# Reading a nanobody interface on the BACOVA_02650 IPT/TIG domain

The surface this nanobody covers is a largely nonpolar stretch of strands and loops on the IPT/TIG domain of BACOVA_02650, from Bacteroides ovatus. The binder's CDR3 loop lies across much of it, with CDR1 and framework residues alongside.

Target sequence: PVVTAVSSTMPVVGSTVTITGQNFIEVSRVNINGEFDIPVGDITTSNTFDEISFVLPQAPTQSGHISVTAIGG

Starting nanobody: QVQLVESGGGLVQAGASLRLSCAASGSYDTSYPYVIGWYRQAPGKQRELVAAISSSGDGTNYADSVKGRFTISRDRAKNMVYLQMNSLKPEDTAVYYCNFLQFLYIPFDASWGQGTQVTVSS

Backbone model:
């Protein structure tokens, strides 16, 4: 899968973050900067497989990357 | 990269007020939204959200434990974010950290200050 955007009104712990991209088919992992994973049961994927949403469980400690793992590549 | 410097902490008695300041400087992509927030960490506890304010200024978020007592605000011209803390309790004792978060797609930008100690005695 490819991430093309991230949106959230208030990206704080407890808020919903939406990630836009491609090929979010059977998403198995969302990882924030190698620091923590979003529990799979807390991830919602759009019907068109171009958005995922989750509640932010922790504040990242430093700048980095969002990684999405899915079957659809 | 954004740098954050907190100030305004100290030792006060219960019932007193303090105002924390967070000075932001450095560079970031001004075309994307971001949040500046205050978190706190007491000894032996996890760092927790206290209050946050969006880049637009219309969005604020407060922890339940501080609602009605703390107010977050900002001065866009000075790149300052303030936390007014009224009716302080011993339970508010913690190191208070300012946080900048701009969730862009690869990479996102996150910064923390070094923290300022607030101690509330009974």
């Amino acid at each position: 899968p490819v991430v093309t955007a991230v949106s959230s009104t208030m990206p704080v712990v407890g808020s919903t973050v939406t990630i836009t991209g491609q090929n979010f088919i059977e998403v198995s992992r969302v990882n924030i900067n190698g620091e923590f994973d979003i529990p799979v049961g807390d991830i919602t994927t759009s019907n068109t497989f171009d958005e995922i949403s989750f509640v932010l469980p922790q504040a990242p400690t430093q700048s980095g990357h969002i990684s999405v793992t899915a079957i659809g590549g | 990269q954004v740098q954050l410097v907190e100030s305004g902490g100290g030792l006060v008695q219960a019932g007193a007020s303090l105002r924390l300041s967070c000075a932001a400087s450095g560079s970031y992509d001004t075309s994307y939204p971001y949040v500046i927030g205050w978190y706190r960490q007491a000894p032996g506890k996890q760092r927790e959200l206290v209050a946050a304010i969006s880049s637009s200024g219309d969005g604020t978020n407060y922890a339940d434990s501080v609602k009605g007592r703390f107010t977050i605000s900002r001065d866009r011209a000075k790149n300052m974010v303030y936390l007014q803390m009224n009716s302080l309790k011993p339970e508010d004792t913690a190191v208070y950290y300012c946080n900048f978060l701009q969730f862009l797609y690869i990479p996102f930008d996150a910064s923390w200050g070094q923290g300022t100690q607030v101690t509330v005695s009974s």

Numbering runs sequentially along each chain and follows no antibody scheme. All structures and binding effects here are computed, and none comes from a laboratory test. Each design makes one swap in the binder and is compared with the best design so far, initially the starting nanobody.

## 1. P107G

Problem: Is P107G, in CDR3, likely to strengthen binding?

Solution: No, it is predicted to be neutral and is not kept. Proline rests against target Gly64 and His65, which glycine only grazes. Binder Tyr105 gains a backbone hydrogen bond with target Val6, and binder Ile106 meets target Thr4, possibly offsetting the loss.

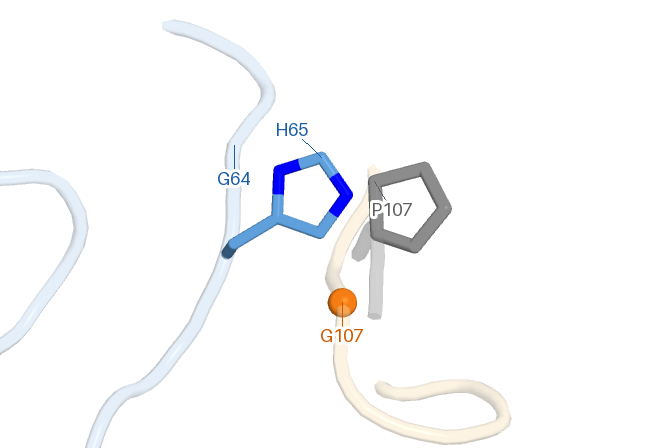
P107G beside target Gly64 and His65, with the old side chain gray, the new one orange and target residues blue. In every panel, a dashed line is a polar contact in that particular model; the text goes by what most predictions agree on, which may be fewer bonds.

## 2. F108L

Problem: Rate the predicted effect of F108L, in CDR3: helps, hurts, or neutral?

Solution: It hurts. Phenylalanine nestles among target Ile32, Asn33, Pro60 and Ser63 through Ile66, while its backbone hydrogen-bonds to that of Gly64. The leucine variant cannot be placed reliably. A smaller side chain may underfill this site, and phenylalanine stays.

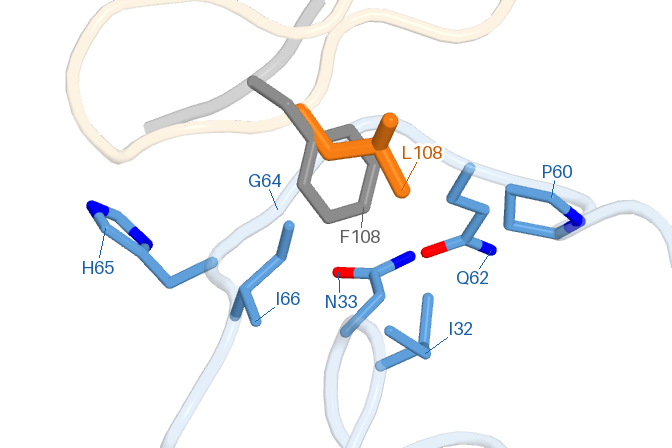
F108L with target Ile32, Asn33, Pro60 and Gly64 to Ile66.

## 3. F108A

Problem: F108A would impair recognition of the target. True?

Solution: True, predicted recognition is badly impaired. Again no dependable binding arrangement emerges. A lone methyl group presumably leaves empty most of the space that the ring fills between target Ile32, Pro60 and Ile66.

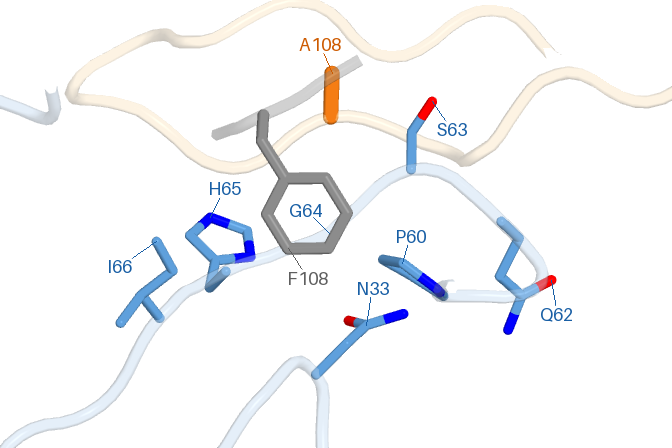
F108A laid onto the earlier design's pose, near target Asn33, Pro60 and Gln62 to Ile66.

## 4. Y105G

Problem: Suppose someone swaps in Y105G, in CDR3. Would that be an upgrade for binding?

Solution: Yes, a predicted upgrade, and it becomes the best design so far. Tyrosine lies along target Val3, Thr4 and Ala5; glycine instead makes a backbone-to-backbone hydrogen bond with Val6. Binder Ile106 gains target Thr4, and binder Phe103 trades target Ile66 for Ser8.

Glycine may let the loop settle against the target strand. The same bond appears in design 1 without benefit, so it is probably not the whole explanation.

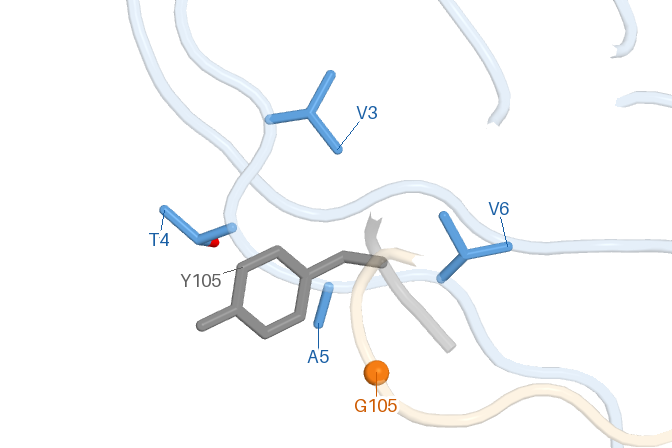
Y105G alongside target Val3, Thr4, Ala5 and Val6.

## 5. L101D

Problem: Is L101D, in CDR3, expected to help or hurt?

Solution: It hurts greatly. Leucine sits against target Pro11 and Pro60, whereas the aspartate variant has no trustworthy modelled position. Burying a charge between proline rings likely costs it water without supplying a partner.

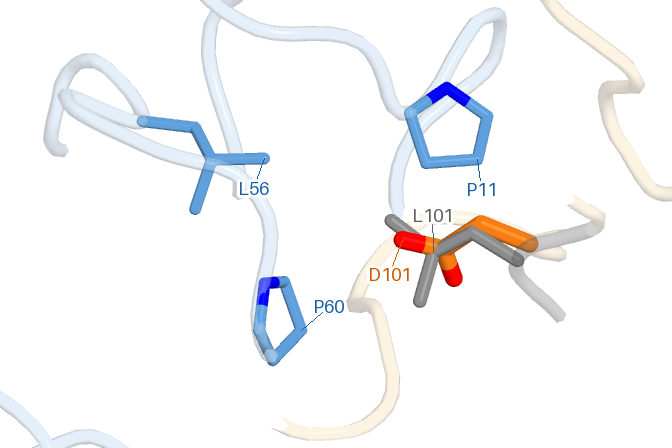
L101D laid onto the earlier design's pose, with target Pro11, Leu56 and Pro60.

## 6. L101A

Problem: Is the L101A variant going to bind the target worse?

Solution: Yes, it is predicted to bind far worse, so leucine remains. Alanine keeps the contact with target Pro11 but no longer reaches Pro60. Being nonpolar seems insufficient unless the side chain also spans the gap.

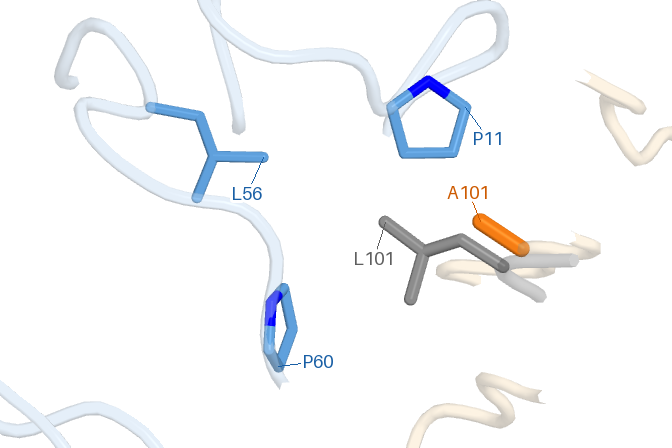
L101A with target Pro11, Leu56 and Pro60.

## 7. L101F

Problem: Is L101F likely to strengthen binding?

Solution: Yes, likely, and it joins Y105G in the best design so far. Phenylalanine touches target Pro11 and Pro60 just as leucine does, and binder Ile106 picks up target Val3. Aromatic faces pair well with proline rings, so the gain may come from a snugger fit against the same partners.

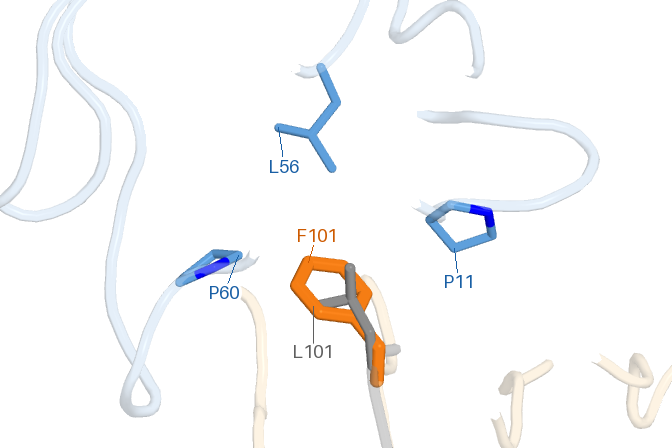
L101F among target Pro11, Leu56 and Pro60.

## 8. V35T

Problem: Rate the predicted effect of V35T, in CDR1: helps, hurts, or neutral?

Solution: It helps and is carried forward. Valine at this stage touches target Met10 and Pro11. Threonine keeps both, adds Val12 and hydrogen-bonds to the Pro11 backbone. Binder Phe101 gains target Leu56, binder Phe103 regains target Ile66, and binder Ile106 leaves target Val3.

Threonine has nearly the shape of valine, so it plausibly preserves the fit while its hydroxyl satisfies a backbone group.

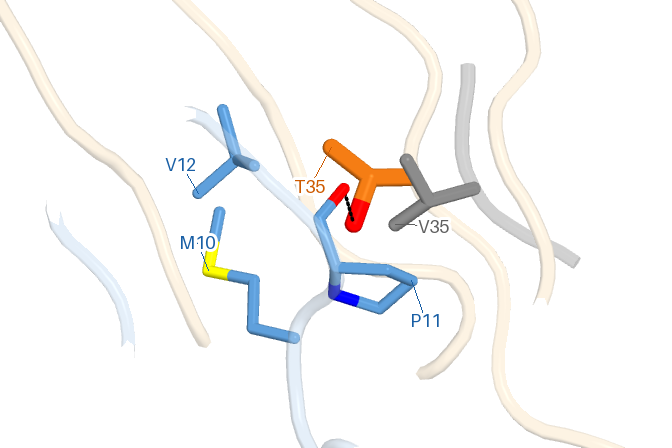
V35T beside target Met10, Pro11 and Val12.

## 9. F101Y

Problem: F101Y would impair recognition of the target. True?

Solution: True, and the predicted loss is large, so the swap is dropped. Phenylalanine is surrounded by target Pro11, Leu56 and Pro60, while the tyrosine variant's placement is uncertain. This greasy pocket may offer the added hydroxyl neither room nor a partner.

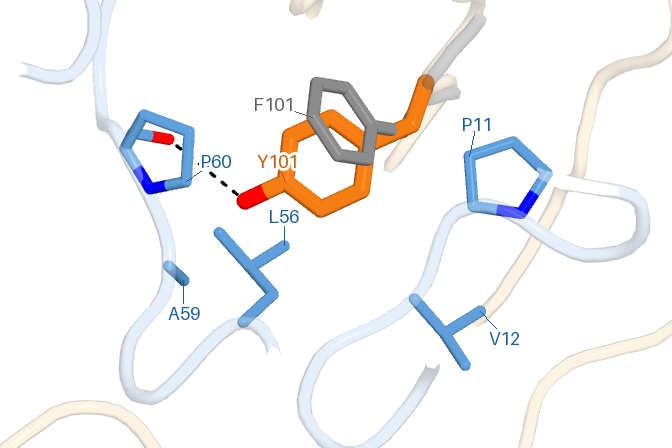
F101Y with target Pro11, Val12, Leu56, Ala59 and Pro60.

## 10. D109L

Problem: Suppose someone swaps in D109L, in CDR3. Would that be an upgrade for binding?

Solution: No, the prediction is more of a wash, and aspartate stays. Its hydrogen bond to target Ser63 gives way to a glancing leucine contact. That bond seems to contribute little, perhaps because water competes for it.

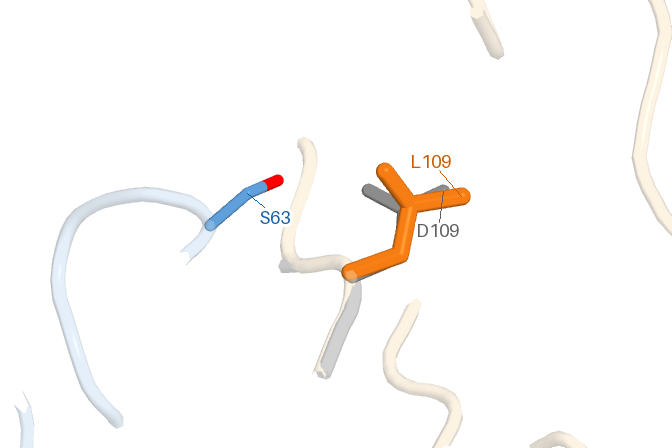
D109L next to target Ser63.

## 11. P33S

Problem: Is P33S, in CDR1, expected to help or hurt?

Solution: It hurts and is set aside. Proline only brushes target Ser8, Thr9 and Pro11, and serine holds no consistent contact. Binder Phe103 also loses target Ile66. Such light contacts explain little, though a small polar residue might support CDR1 less well than a nonpolar ring.

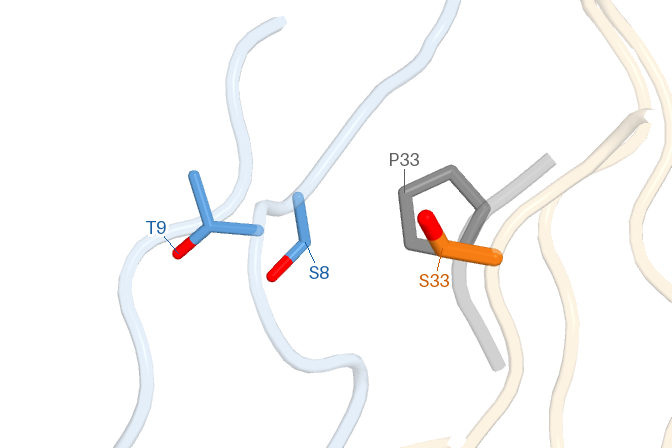
P33S near target Ser8 and Thr9.

## 12. F108L

Problem: With Y105G, L101F and V35T in place, is the F108L variant going to bind worse?

Solution: Yes, it is again predicted to be worse. Leucine retains target Asn33, Pro60, Ser63 and Gly64, including the backbone bond, but loses Ile32, His65 and Ile66. Binder Thr35 leaves target Met10, while binder Ile106 gains target Val3. Losing the isoleucines supports the idea that leucine underfills the site.

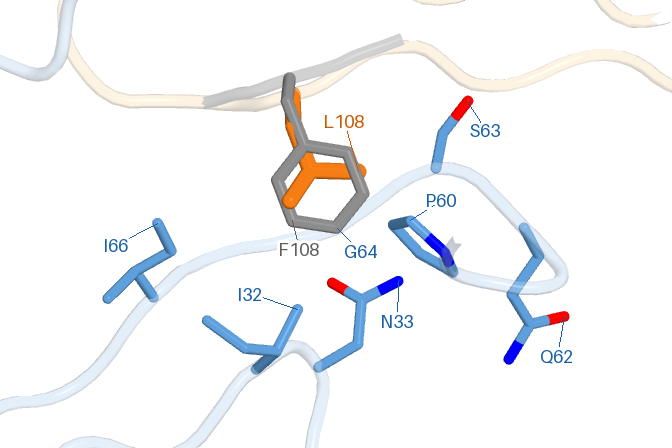
F108L with target Ile32, Asn33, Pro60, Ser63, Gly64 and Ile66.

## 13. A110H

Problem: Is A110H, in CDR3, likely to strengthen binding?

Solution: No, it probably weakens binding severely, and alanine stays. Alanine touches target Gln62 and bonds through its backbone to Ser63. Histidine keeps that bond but moves onto Ala59 and Pro60, hydrogen-bonding to the Pro60 backbone.

Binder Trp112 loses its own bond to that backbone and its contact with target Thr61, and binder Thr35 loses target Val12. Histidine appears to gain contacts by displacing a well-seated neighbour.

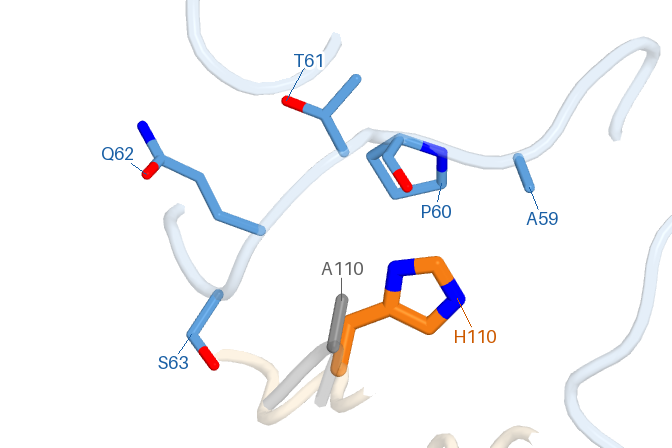
A110H against target Ala59 through Ser63.

## 14. F101W

Problem: Rate the predicted effect of F101W: helps, hurts, or neutral?

Solution: It hurts badly and is not kept. Tryptophan adds target Val12 and Ala59 to Pro11, Leu56 and Pro60. However, binder Thr35 loses target Val12, and binder Phe103 loses target Ser7. The larger ring system probably crowds the pocket and shifts nearby residues.

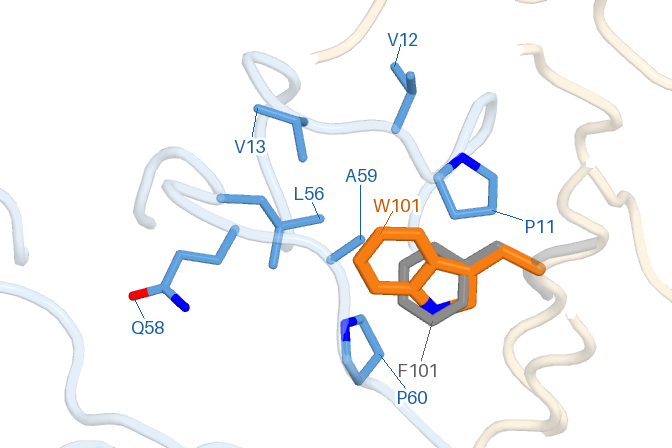
F101W among target Pro11, Val12, Leu56, Ala59 and Pro60.

## 15. G105R

Problem: G105R would impair recognition of the target. True?

Solution: True, predicted recognition falls sharply, so glycine stays. The backbone bond to target Val6 disappears, and arginine finds no lasting partner. Binder Phe103 leaves target Ser7 and Ser8 as binder Leu104 moves onto Val6 and Ser7. Target Met10 exchanges binder Ser54 for binder Asn61. As with tyrosine, bulk may hinder a close approach to the strand.

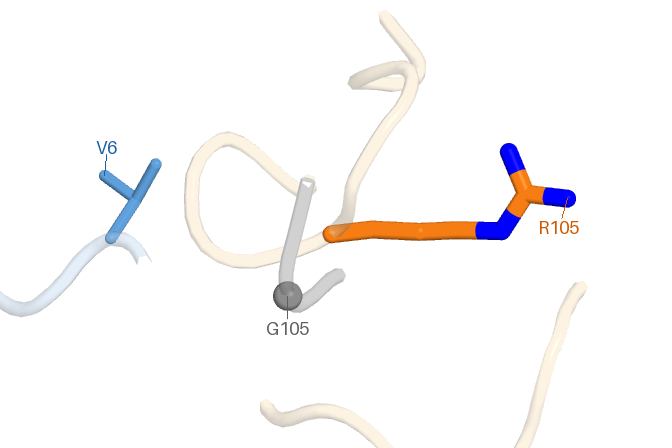
G105R near target Val6.

## 16. F108Y

Problem: Suppose someone swaps in F108Y. Would that be an upgrade for binding?

Solution: No, predicted binding is about equal, and phenylalanine remains. Tyrosine preserves the ring's contacts and the Gly64 bond, and adds a hydrogen bond to the target Gln62 backbone. Binder Phe103 loses target Ile66, and binder Ala110 loses Gln62. The hydroxyl seems tolerable because it finds a partner, though those losses may cancel any gain.

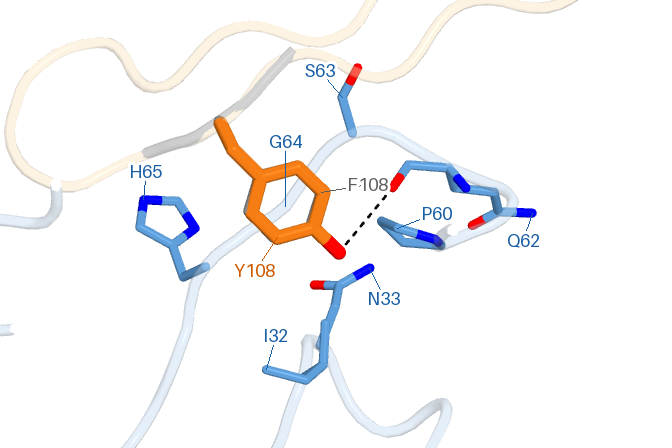
F108Y with target Ile32, Asn33, Pro60 and Gln62 to His65.

## 17. P33F

Problem: Is P33F expected to help or hurt?

Solution: Neither, so proline stays. Phenylalanine replaces faint contacts with target Ser8, Thr9 and Pro11 by a firmer one with Thr9. Given the serine result, proline's rigidity seems dispensable if another nonpolar ring stands in.

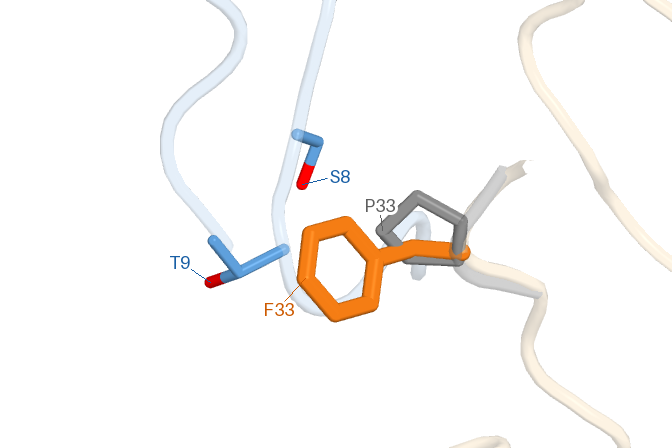
P33F near target Ser8 and Thr9.

## 18. F108W

Problem: Is the F108W variant going to bind the target worse?

Solution: Yes, far worse by prediction, and it is dropped. No convincing placement emerges to compare with phenylalanine's fit among target Ile32, Pro60 and Ile66. The fused rings are probably too wide for this site.

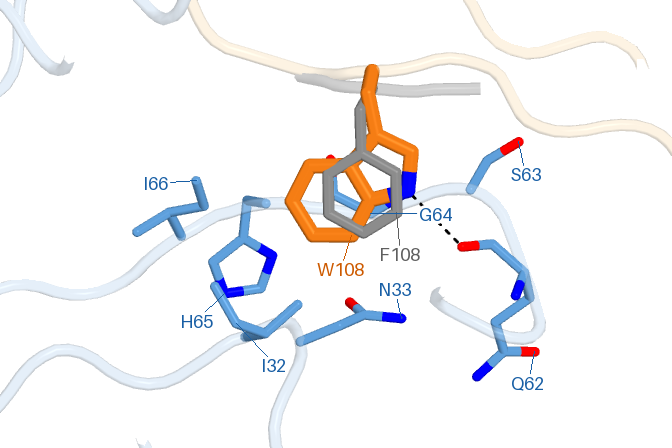
F108W with target Ile32, Asn33 and Gln62 to Ile66.

## What this target wants from a binder

The overall best is design 8, combining V35T, L101F and Y105G. It is predicted to bind far better than the starting nanobody, with moderate confidence in the modelled interface.

Final sequence: QVQLVESGGGLVQAGASLRLSCAASGSYDTSYPYTIGWYRQAPGKQRELVAAISSSGDGTNYADSVKGRFTISRDRAKNMVYLQMNSLKPEDTAVYYCNFFQFLGIPFDASWGQGTQVTVSS

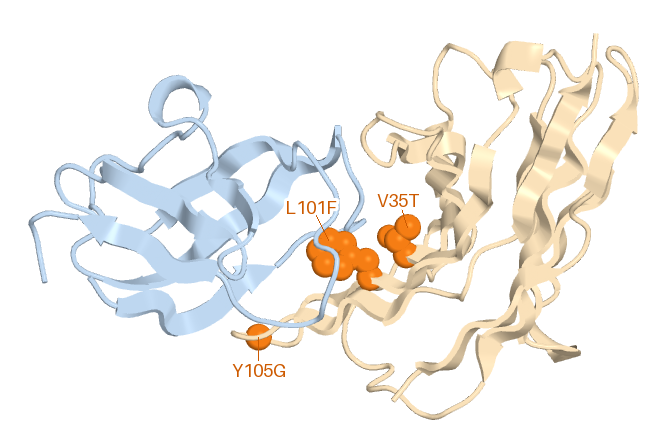
The whole final complex, with the target pale blue, the binder pale orange and side chains that differ from the start as orange spheres.

The predictions favor closely fitted aromatic rings in CDR3. Binder position 101 prefers phenylalanine against target Pro11, Leu56 and Pro60. Position 108 takes phenylalanine or tyrosine among target Ile32, Pro60 and Ile66. Binder Phe103, near target Val6 and Val17, and framework Tyr39, Leu49 and Trp112 also carry the interface, though no swap tests them.

Around these anchors, the predictions favor compact residues that meet the target's backbone: glycine at 105 for Val6, threonine at 35 for Pro11, and alanine at 110, which leaves Trp112 its bond to Pro60. Binder positions 107 and 109 tolerate the swaps tried, and 33 accepts proline or phenylalanine.

They argue against shrinking 101 or 108, putting tryptophan at either, placing a charge or hydroxyl at 101, adding bulk at 105 or 110, and using serine at 33. A new contact is worth little here if it unseats a neighbour.